# A minibinder against an alpha/beta hydrolase family protein

The starting design is a 63-residue minibinder with three strands and a helix. In the model, its first strand pairs with a strand of the target, an alpha/beta hydrolase family protein from Actinomycetes, while its helix rests against a target helix. All structures and changes in binding described here are computed, not measured.

Target sequence: MSSGGALGLEAAAAGLPVELLAVYEPPYTPGTSGLRFKARCTARLERLLAAGDRGGAVELFLSMTGVAEETAARMRRTPVWAELEARAHTLAYDDALLGDGAIPAERFSAVAARTLVICGGFSSAPARAATRTLAEALPRGRHRTLTGQMREVAPQVLAPVLTEFFARDVYAYRRAS

Starting design: MYLSVQRFPKVGDKYTYRLVLARPDPDSGGVRTASAVVEVRDDPEEMKRKLLEAIQELERKLN

Modelled complex:
Amino acid sequence: MSSGGALGLEAAAAGLPVELLAVYEPPYTPGTSGLRFKARCTARLERLLAAGDRGGAVELFLSMTGVAEETAARMRRTPVWAELEARAHTLAYDDALLGDGAIPAERFSAVAARTLVICGGFSSAPARAATRTLAEALPRGRHRTLTGQMREVAPQVLAPVLTEFFARDVYAYRRAS
Amino acid sequence: MYLSVQRFPKVGDKYTYRLVLARPDPDSGGVRTASAVVEVRDDPEEMKRKLLEAIQELERKLN
């Protein structure tokens, strides 16, 4: 089954006349070390969920997003922890969205569109690195991190960022340097 | 969630945007997607409003 996670980039790479492109939480894993890290995390996550260890799955998720151990310990004492455990199964869904995870750098070198690649600041370290790596692979790519957001972002937070990006095109002359 | 927003060149006084929202499908192990196309005048306030509405619509379709 094809992933829907990169459709805008694939359309632009295929030559559709996309002028500007913004993507949030692209489903790619950067580099060989990132792919190996994802594979280890996938295996651990599957074992934890199969064993019914939702707390362990949440701990793995927080570790993957770069949350400090002391911060995670505080979170365990709040009502948010129960919400995270209730949604622990979504961690497996996020892995499935990534497919094999590799960035198709050669195909994306053909993308002419100015592209903004965005991730949440609470997204995993591999996800944040994937944003930057993907932006670097695109001839006209830039990256942004949204402080305090995860893979699920409020539309009210995202819409102004998109508006700024698309509106600034009028003023993005060749003067940027 | 994964979101992409594509802007195509202006035709007349409007831009066309295509939005795609994707989330994992727990039943199939694949991905569920929804898409929308909106036309927006070259006006930042209309752009913000219509993009917000489109994203919220896509979220409803996938929830």
């Amino acid at each position: 089954m094809s992933s829907g996670g990169a459709l805008g980039l694939e359309a632009a790479a295929a030559g559709l006349p996309v002028e500007l492109l913004a993507v949030y939480e692209p489903p790619y894993t950067p580099g060989t070390s990132g792919l190996r890290f994802k594979a280890r995390c996938t295996a651990r996550l599957e074992r934890l969920l199969a064993a019914g260890d939702r707390g362990g799955a949440v701990e793995l998720f927080l570790s993957m997003t770069g949350v400090a151990e002391e911060t995670a310990a505080r979170m365990r004492r709040t009502p948010v922890w129960a919400e995270l455990e209730a949604r622990a199964h979504t961690l497996a869904y996020d892995d499935a969205l990534l497919g094999d995870g590799a960035i198709p750098a050669e195909r994306f070198s053909a993308v002419a569109a100015r592209t903004l690649v965005i991730c949440g600041g609470f997204s995993s370290a591999p996800a944040r690195a994937a944003t930057r790596t993907l932006a670097e692979a695109l001839p006209r790519g830039r990256h942004r991190t949204l402080t305090g957001q995860m893979r699920e972002v409020a539309p009210q937070v995202l819409a102004p960022v998109l508006t700024e990006f698309f509106a600034r095109d009028v003023y993005a002359y060749r003067r940027a340097s | 969630m994964y979101l992409s927003v594509q802007r195509f060149p202006k035709v007349g006084d409007k831009y066309t945007y295509r939005l795609v929202l994707a989330r994992p499908d727990p039943d199939s192990g694949g991905v569920r997607t929804a898409s929308a196309v909106v036309e927006v005048r070259d006006d930042p306030e209309e752009m913000k409003r219509k993009l917000l509405e489109a994203i919220q619509e896509l979220e409803r379709k996938l929830n």

Each variant makes replacements in the incumbent, the best binder so far, and is compared with it.

## The paired strand and the neighboring helix

The first variant changes F to I at position 8, where the binder's ring lies against target P17 and V18. Relative to the incumbent, this weakens the predicted association, and it is not kept. No reliable pose emerges, but a shorter, branched side chain may cover this patch less well.

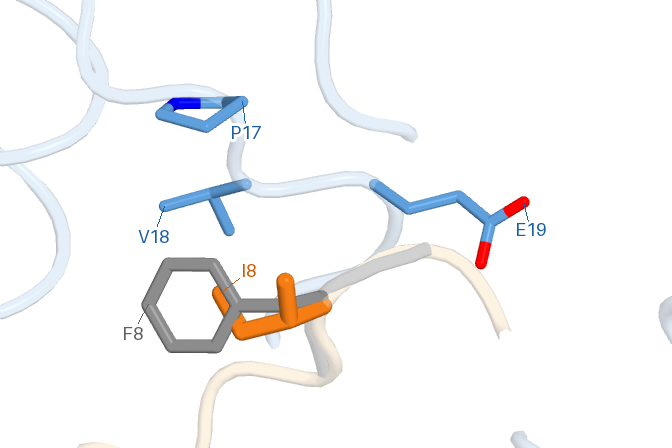
F to I at position 8, laid onto the earlier pose, with the old side chain gray, the new one orange, and target P17, V18 and E19 blue. Each close-up shows one of several predicted models, with close polar atoms joined by dashes; some don't hold up in repeat predictions, and the text doesn't count them.

The next changes V to Y at position 5 and P to E at position 24. Binder V5 shares a backbone hydrogen bond with target A22 and touches target F166, while binder P24 meets target Y93. Predicted affinity turns out far lower, and the incumbent stays. The pose is uncertain; tyrosine may crowd the paired strands, but either replacement could be responsible.

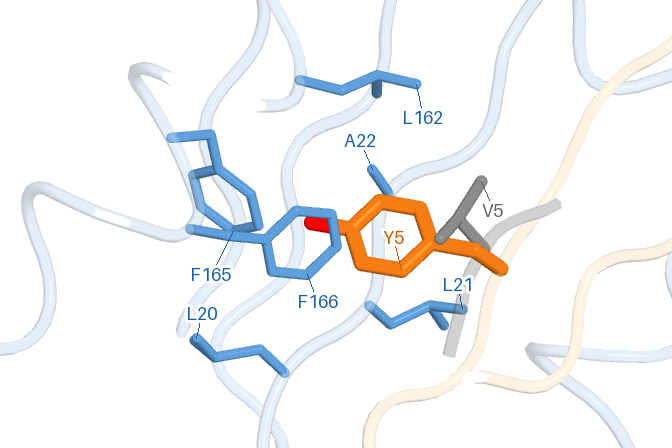
V to Y at position 5, laid onto the earlier pose, near target A22, L162 and F166.

In the binder's helix, M47 contacts target T163 and F166. Changing M to L at position 47 shifts predicted binding favorably, and this variant becomes the incumbent. Leucine keeps the contact with target T163. Binder P44 and L51 now reach target A167 and L162, respectively, although binder L52 leaves target A159. The more compact side chain plausibly lets the helices settle together.

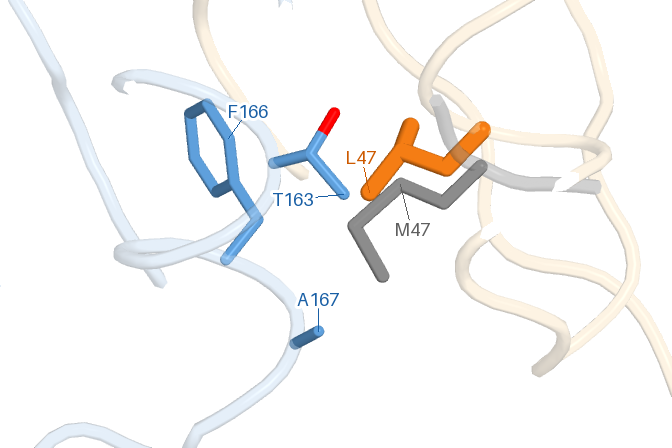
M to L at position 47, beside target T163, F166 and A167.

## Along the first strand

Binder M1 now only grazes target Y24, E25, R151 and E152, while binder P9 rests on target P17 and E19. Changing M to E at position 1 and P to V at position 9 greatly weakens predicted affinity, and neither is kept. The glutamate touches target V153, and the valine adds a backbone hydrogen bond to target P17. However, the binder shifts, separating its Q6 from target V18 and breaking the salt bridge from its R23 to target E152. These losses may outweigh the gains.

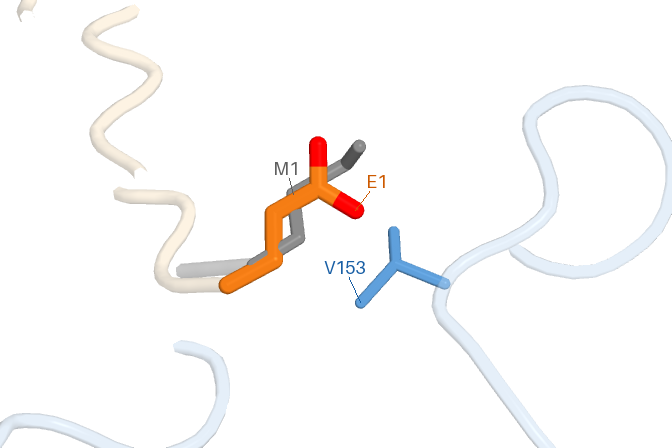
M to E at position 1 near target V153, with the old binder laid onto the new pose.

Another variant changes V to L at position 5, beside target A22 and F166, and P to I at position 24, which now lacks a steady contact. The pair produces a large loss in predicted binding and is set aside. Leucine adds target L162 to its partners and isoleucine reaches target T65, so the contacts do not explain the loss.

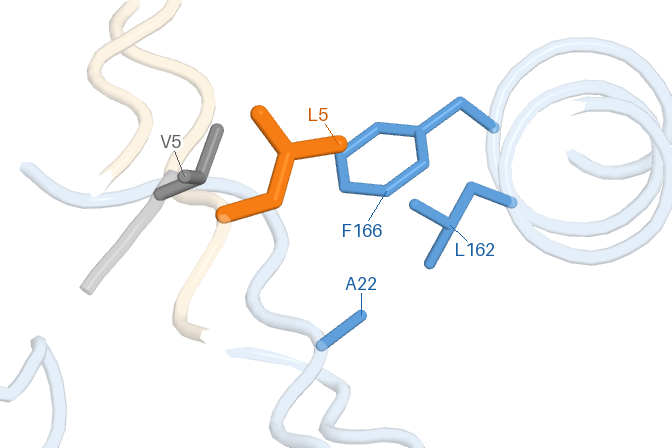
V to L at position 5, beside target A22, L162 and F166.

Binder R7 pairs its backbone with target E19 and L20. It also forms a salt bridge with that glutamate, lies against target L20 and F166, and hydrogen-bonds to the latter's backbone. R to I at position 7 comes with Q to F at position 56, which touches target P155. The modelled association is much weaker, so the incumbent stands. No dependable pose results, though isoleucine cannot supply arginine's charge or reach.

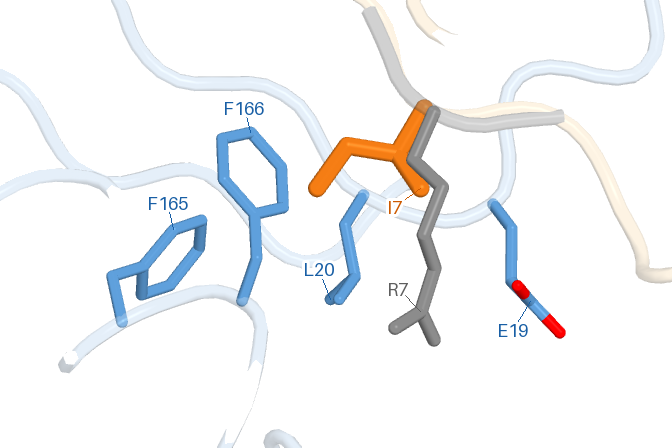
R to I at position 7, laid onto the earlier pose, near target E19, L20 and F166.

R to F at position 7 replaces the same arginine, alongside Y to F at position 15, which only brushes target E19. Computed affinity turns out far lower, and both are dropped. The pose is unresolved, but removing polar groups beside the target's carboxylate is a plausible cost.

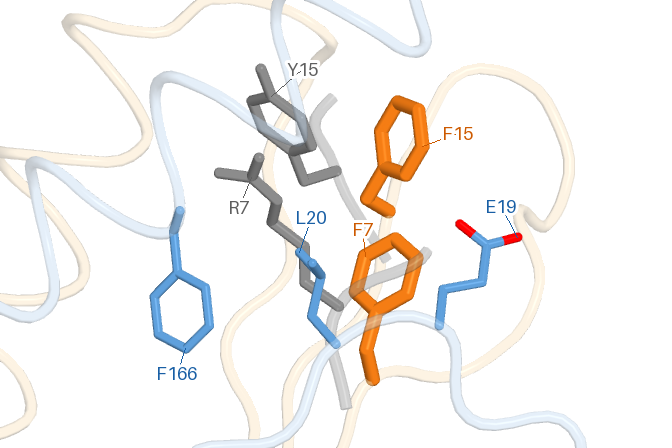
R to F at position 7 and Y to F at position 15, near target E19, L20 and F166.

## Aromatic contacts and the helix flank

Binder Y17 rests on target F166, and binder L47 on target T163. Y to W at position 17 with L to A at position 47 shifts predicted binding very unfavorably, and neither is retained. The binder cannot be placed with confidence. The larger ring may fit poorly, or alanine may leave a gap between the helices.

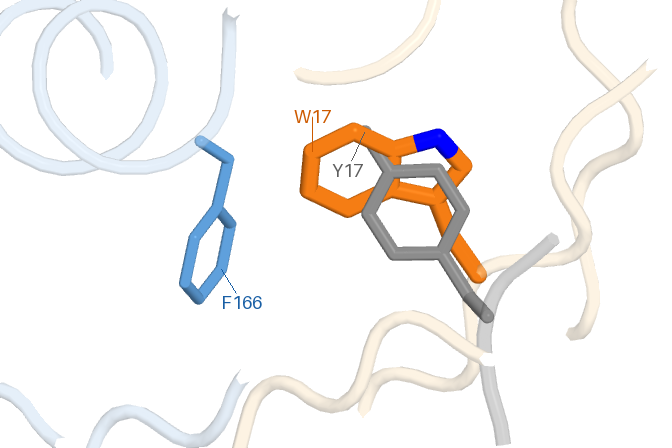
Y to W at position 17, beside target F166.

Binder Y2 touches target L7, V23, P26 and P27, and binder Q6 touches target G8, V18 and L21. Y to F at position 2 with Q to L at position 6 leaves predicted affinity about as it is, and the incumbent remains. Phenylalanine meets target A6, L7 and P27, leucine keeps glutamine's partners, and binder S4 gains target L7. Packing seems to matter more here than polar groups.

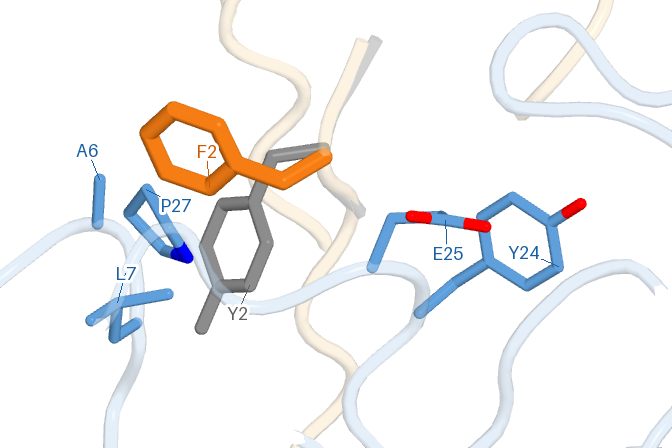
Y to F at position 2 near target A6, L7 and P27, with the old binder laid onto the new pose.

Next come Y to F at position 17, against target F166, and A to T at position 22, which has no lasting target contact. They produce essentially no net change in modelled binding and are not adopted. The ring keeps its partner and threonine finds none, suggesting that the tyrosine hydroxyl is dispensable. Binder L47 and L52 pick up target F166 and A159, respectively, without evident benefit.

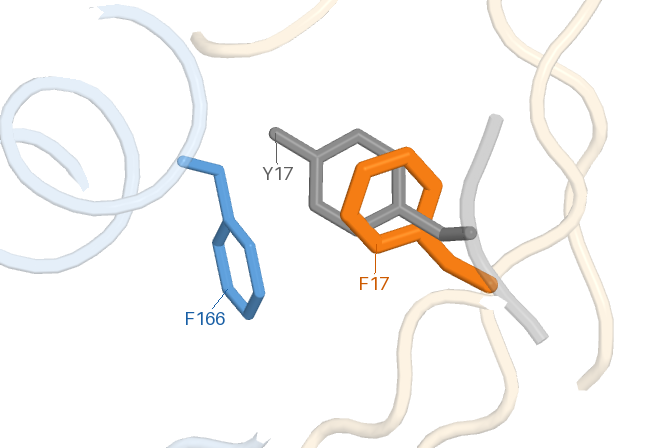
Y to F at position 17, against target F166.

V to I at position 38, which makes no steady contact, accompanies L to E at position 52, which lies on target P155 and Q156. The predicted association is scarcely altered, so the incumbent holds. Glutamate keeps both partners, perhaps through its methylene groups with the charge facing solvent, and binder K48 gains a backbone hydrogen bond to target T163.

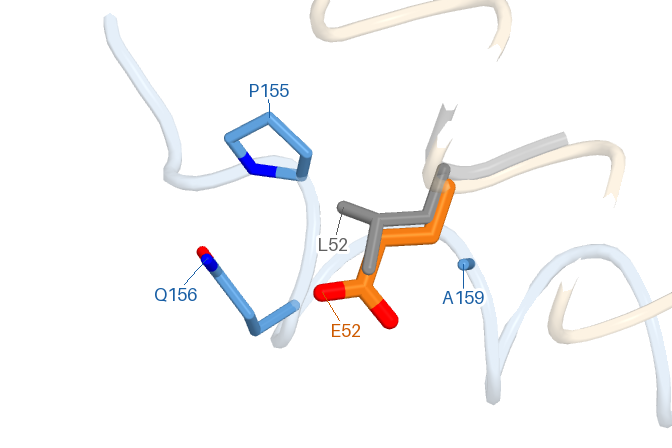
L to E at position 52, near target P155, Q156 and A159.

## Side chains of the paired strand

V to F at position 5 alone replaces the valine next to target A22 and F166. It shifts predicted binding unfavorably and is not kept. The backbone bond survives, and the ring touches target A22, L158, L162 and F166. Wider contact evidently need not mean better fit: the site probably suits a small, strand-favoring residue.

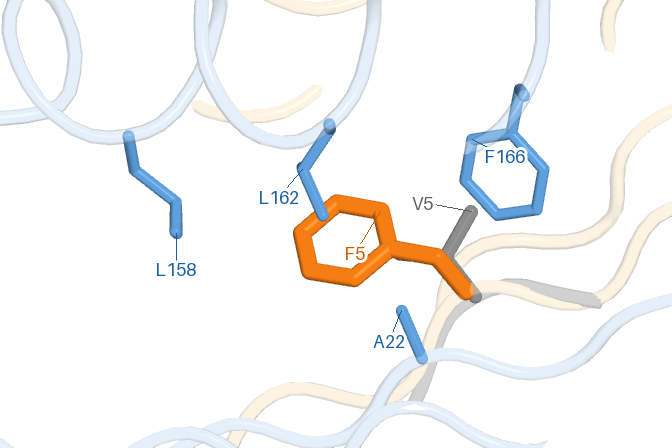
V to F at position 5, among target A22, L158, L162 and F166.

Binder L3 pairs with the backbone of target Y24 and touches target L158. L to I at position 3 is combined with R to F at position 7, the salt-bridge partner of target E19. This sharply weakens predicted affinity, and the incumbent stays. No trustworthy pose is found. Suspicion again falls on losing arginine, though its effect is not isolated.

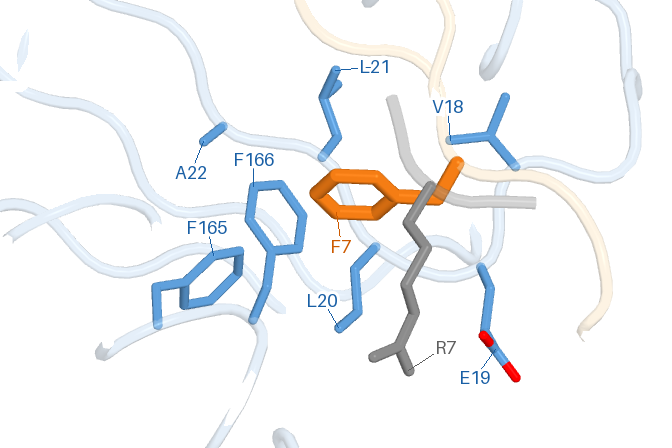
R to F at position 7, laid onto the earlier pose, near target E19, L20 and F166.

R to M at position 7 and F to M at position 8 alter the neighbors that cover target P17 through L20. They produce a loss in predicted binding and are discarded. Backbone pairing and much of the packing persist, and binder M7 reaches target V170, but the salt bridge and the hydrogen bond to target F166 disappear. Methionine may imitate arginine's stem without replacing its charged tip.

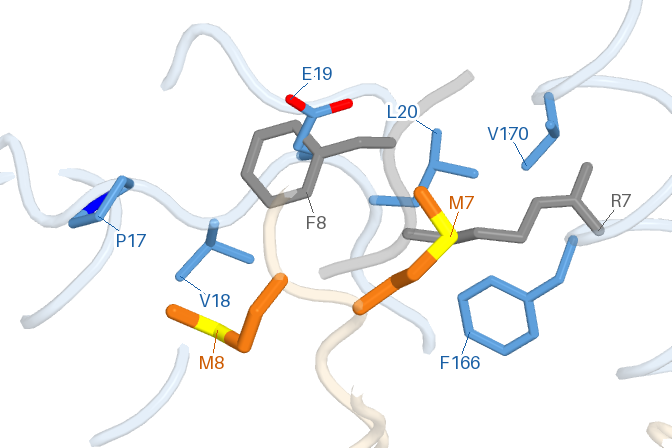
R to M at position 7 and F to M at position 8, near target P17, V18, E19, L20 and F166.

## The sheet face and the helix

Binder R18 has no steady partner, and binder E59 touches target P155. R to L at position 18 with E to M at position 59 strengthens the predicted association, giving a new incumbent. Leucine meets target V67 and M75, while methionine stays on target P155. Binder F8 gains target M75, V80 and L84, although binder Q6 and K48 lose target L21 and P160, respectively. A broader hydrophobic patch is a likely reason, but neither replacement can be credited alone.

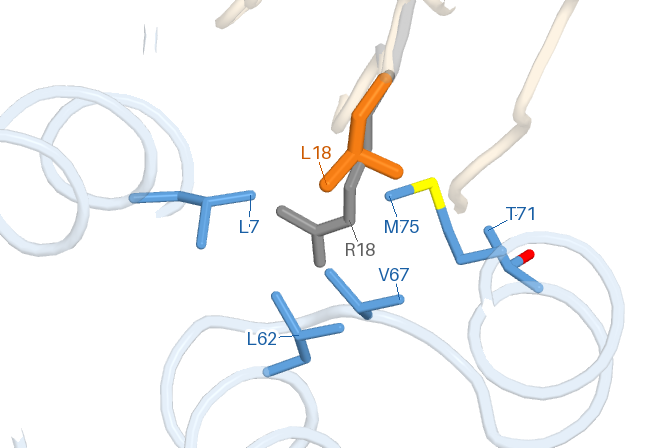
R to L at position 18 near target V67, T71 and M75, with the old binder laid onto the new pose.

Binder K48 leans on target T163. Following K to N at position 48, predicted affinity turns out about unchanged, and lysine stays. Asparagine hydrogen-bonds to that threonine, but binder L47 loses target F166. The new bonds may merely replace bonds to water.

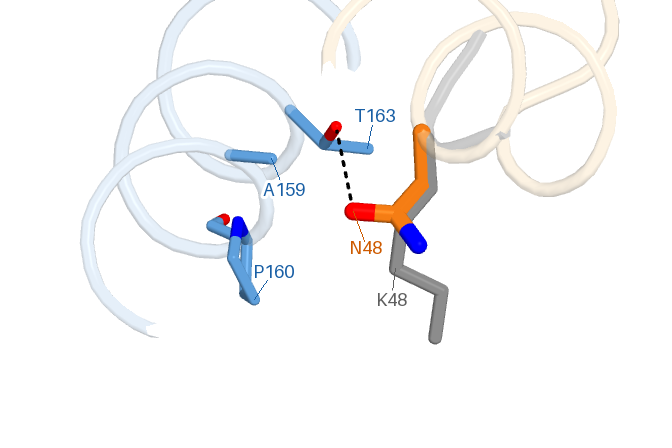
K to N at position 48, near target A159, P160 and T163.

R to Y at position 7, here bridged to target E19 and D169, is paired with I to W at position 55, on target P155. Modelled binding shifts very unfavorably, and neither is adopted. Tryptophan spreads across target V153, P155, L158 and A159, while tyrosine keeps the backbone pairing without the salt bridges. Binder P44, L51 and L52 lose earlier partners, so lost charge and disturbed helix packing may both contribute.

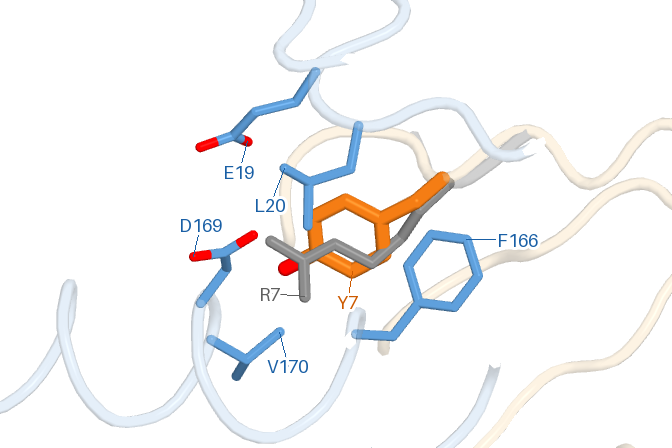
R to Y at position 7, near target E19, L20, F166 and D169.

Binder L47 touches target T163, F166 and A167, and binder K48 shares that threonine. L to I at position 47 with K to A at position 48 improves predicted affinity, and both are kept. Isoleucine retains only target A167, and alanine stays on target T163. Binder V31 gains target L35, while binder L51 loses target L162. Compact side chains may seat the helix better, though the contacts do not clearly explain the gain.

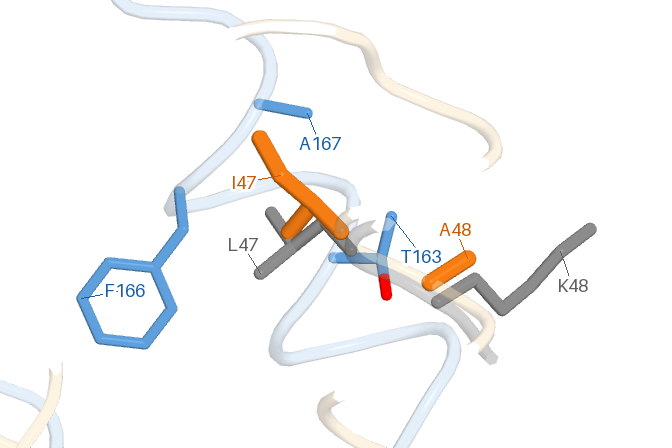
L to I at position 47 and K to A at position 48, beside target T163, F166 and A167.

## The whole interface

This last variant, carrying L18, I47, A48 and M59, is the best overall and is predicted to bind far better than the start.

Final design: MYLSVQRFPKVGDKYTYLLVLARPDPDSGGVRTASAVVEVRDDPEEIARKLLEAIQELMRKLN

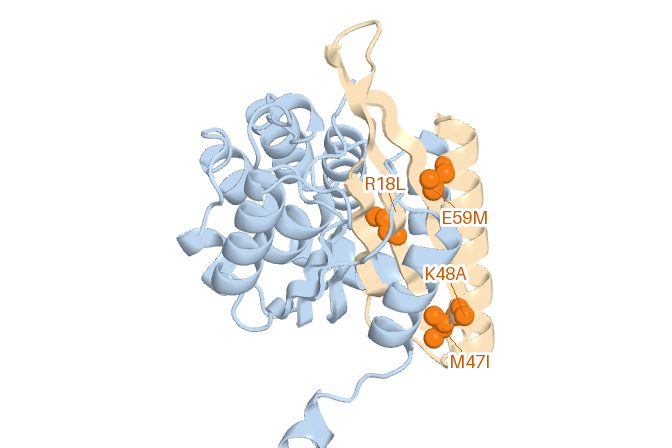
The final complex, with the target pale blue, the binder pale orange and the side chains that differ from the start as orange spheres.

The predictions favor a first strand paired with the target's backbone from E19 to Y24. On that binder strand they prefer a small valine at position 5, arginine at 7 to engage target E19 and F166, and phenylalanine at 8 over target P17 and V18. Every variant lacking the arginine fares worse, although each also carries another replacement.

Elsewhere in the binder, they favor nonpolar residues at 18 and 59 taken together, the former facing target V67 and M75, and isoleucine with alanine at 47 and 48 against the target helix. Binder positions 2 and 17 accept tyrosine or phenylalanine, and 6 and 52 tolerate a change in polarity. The predictions argue against enlarging position 5, removing the charge at 7, giving up the ring at 8, or adding bulk merely to touch more of the target.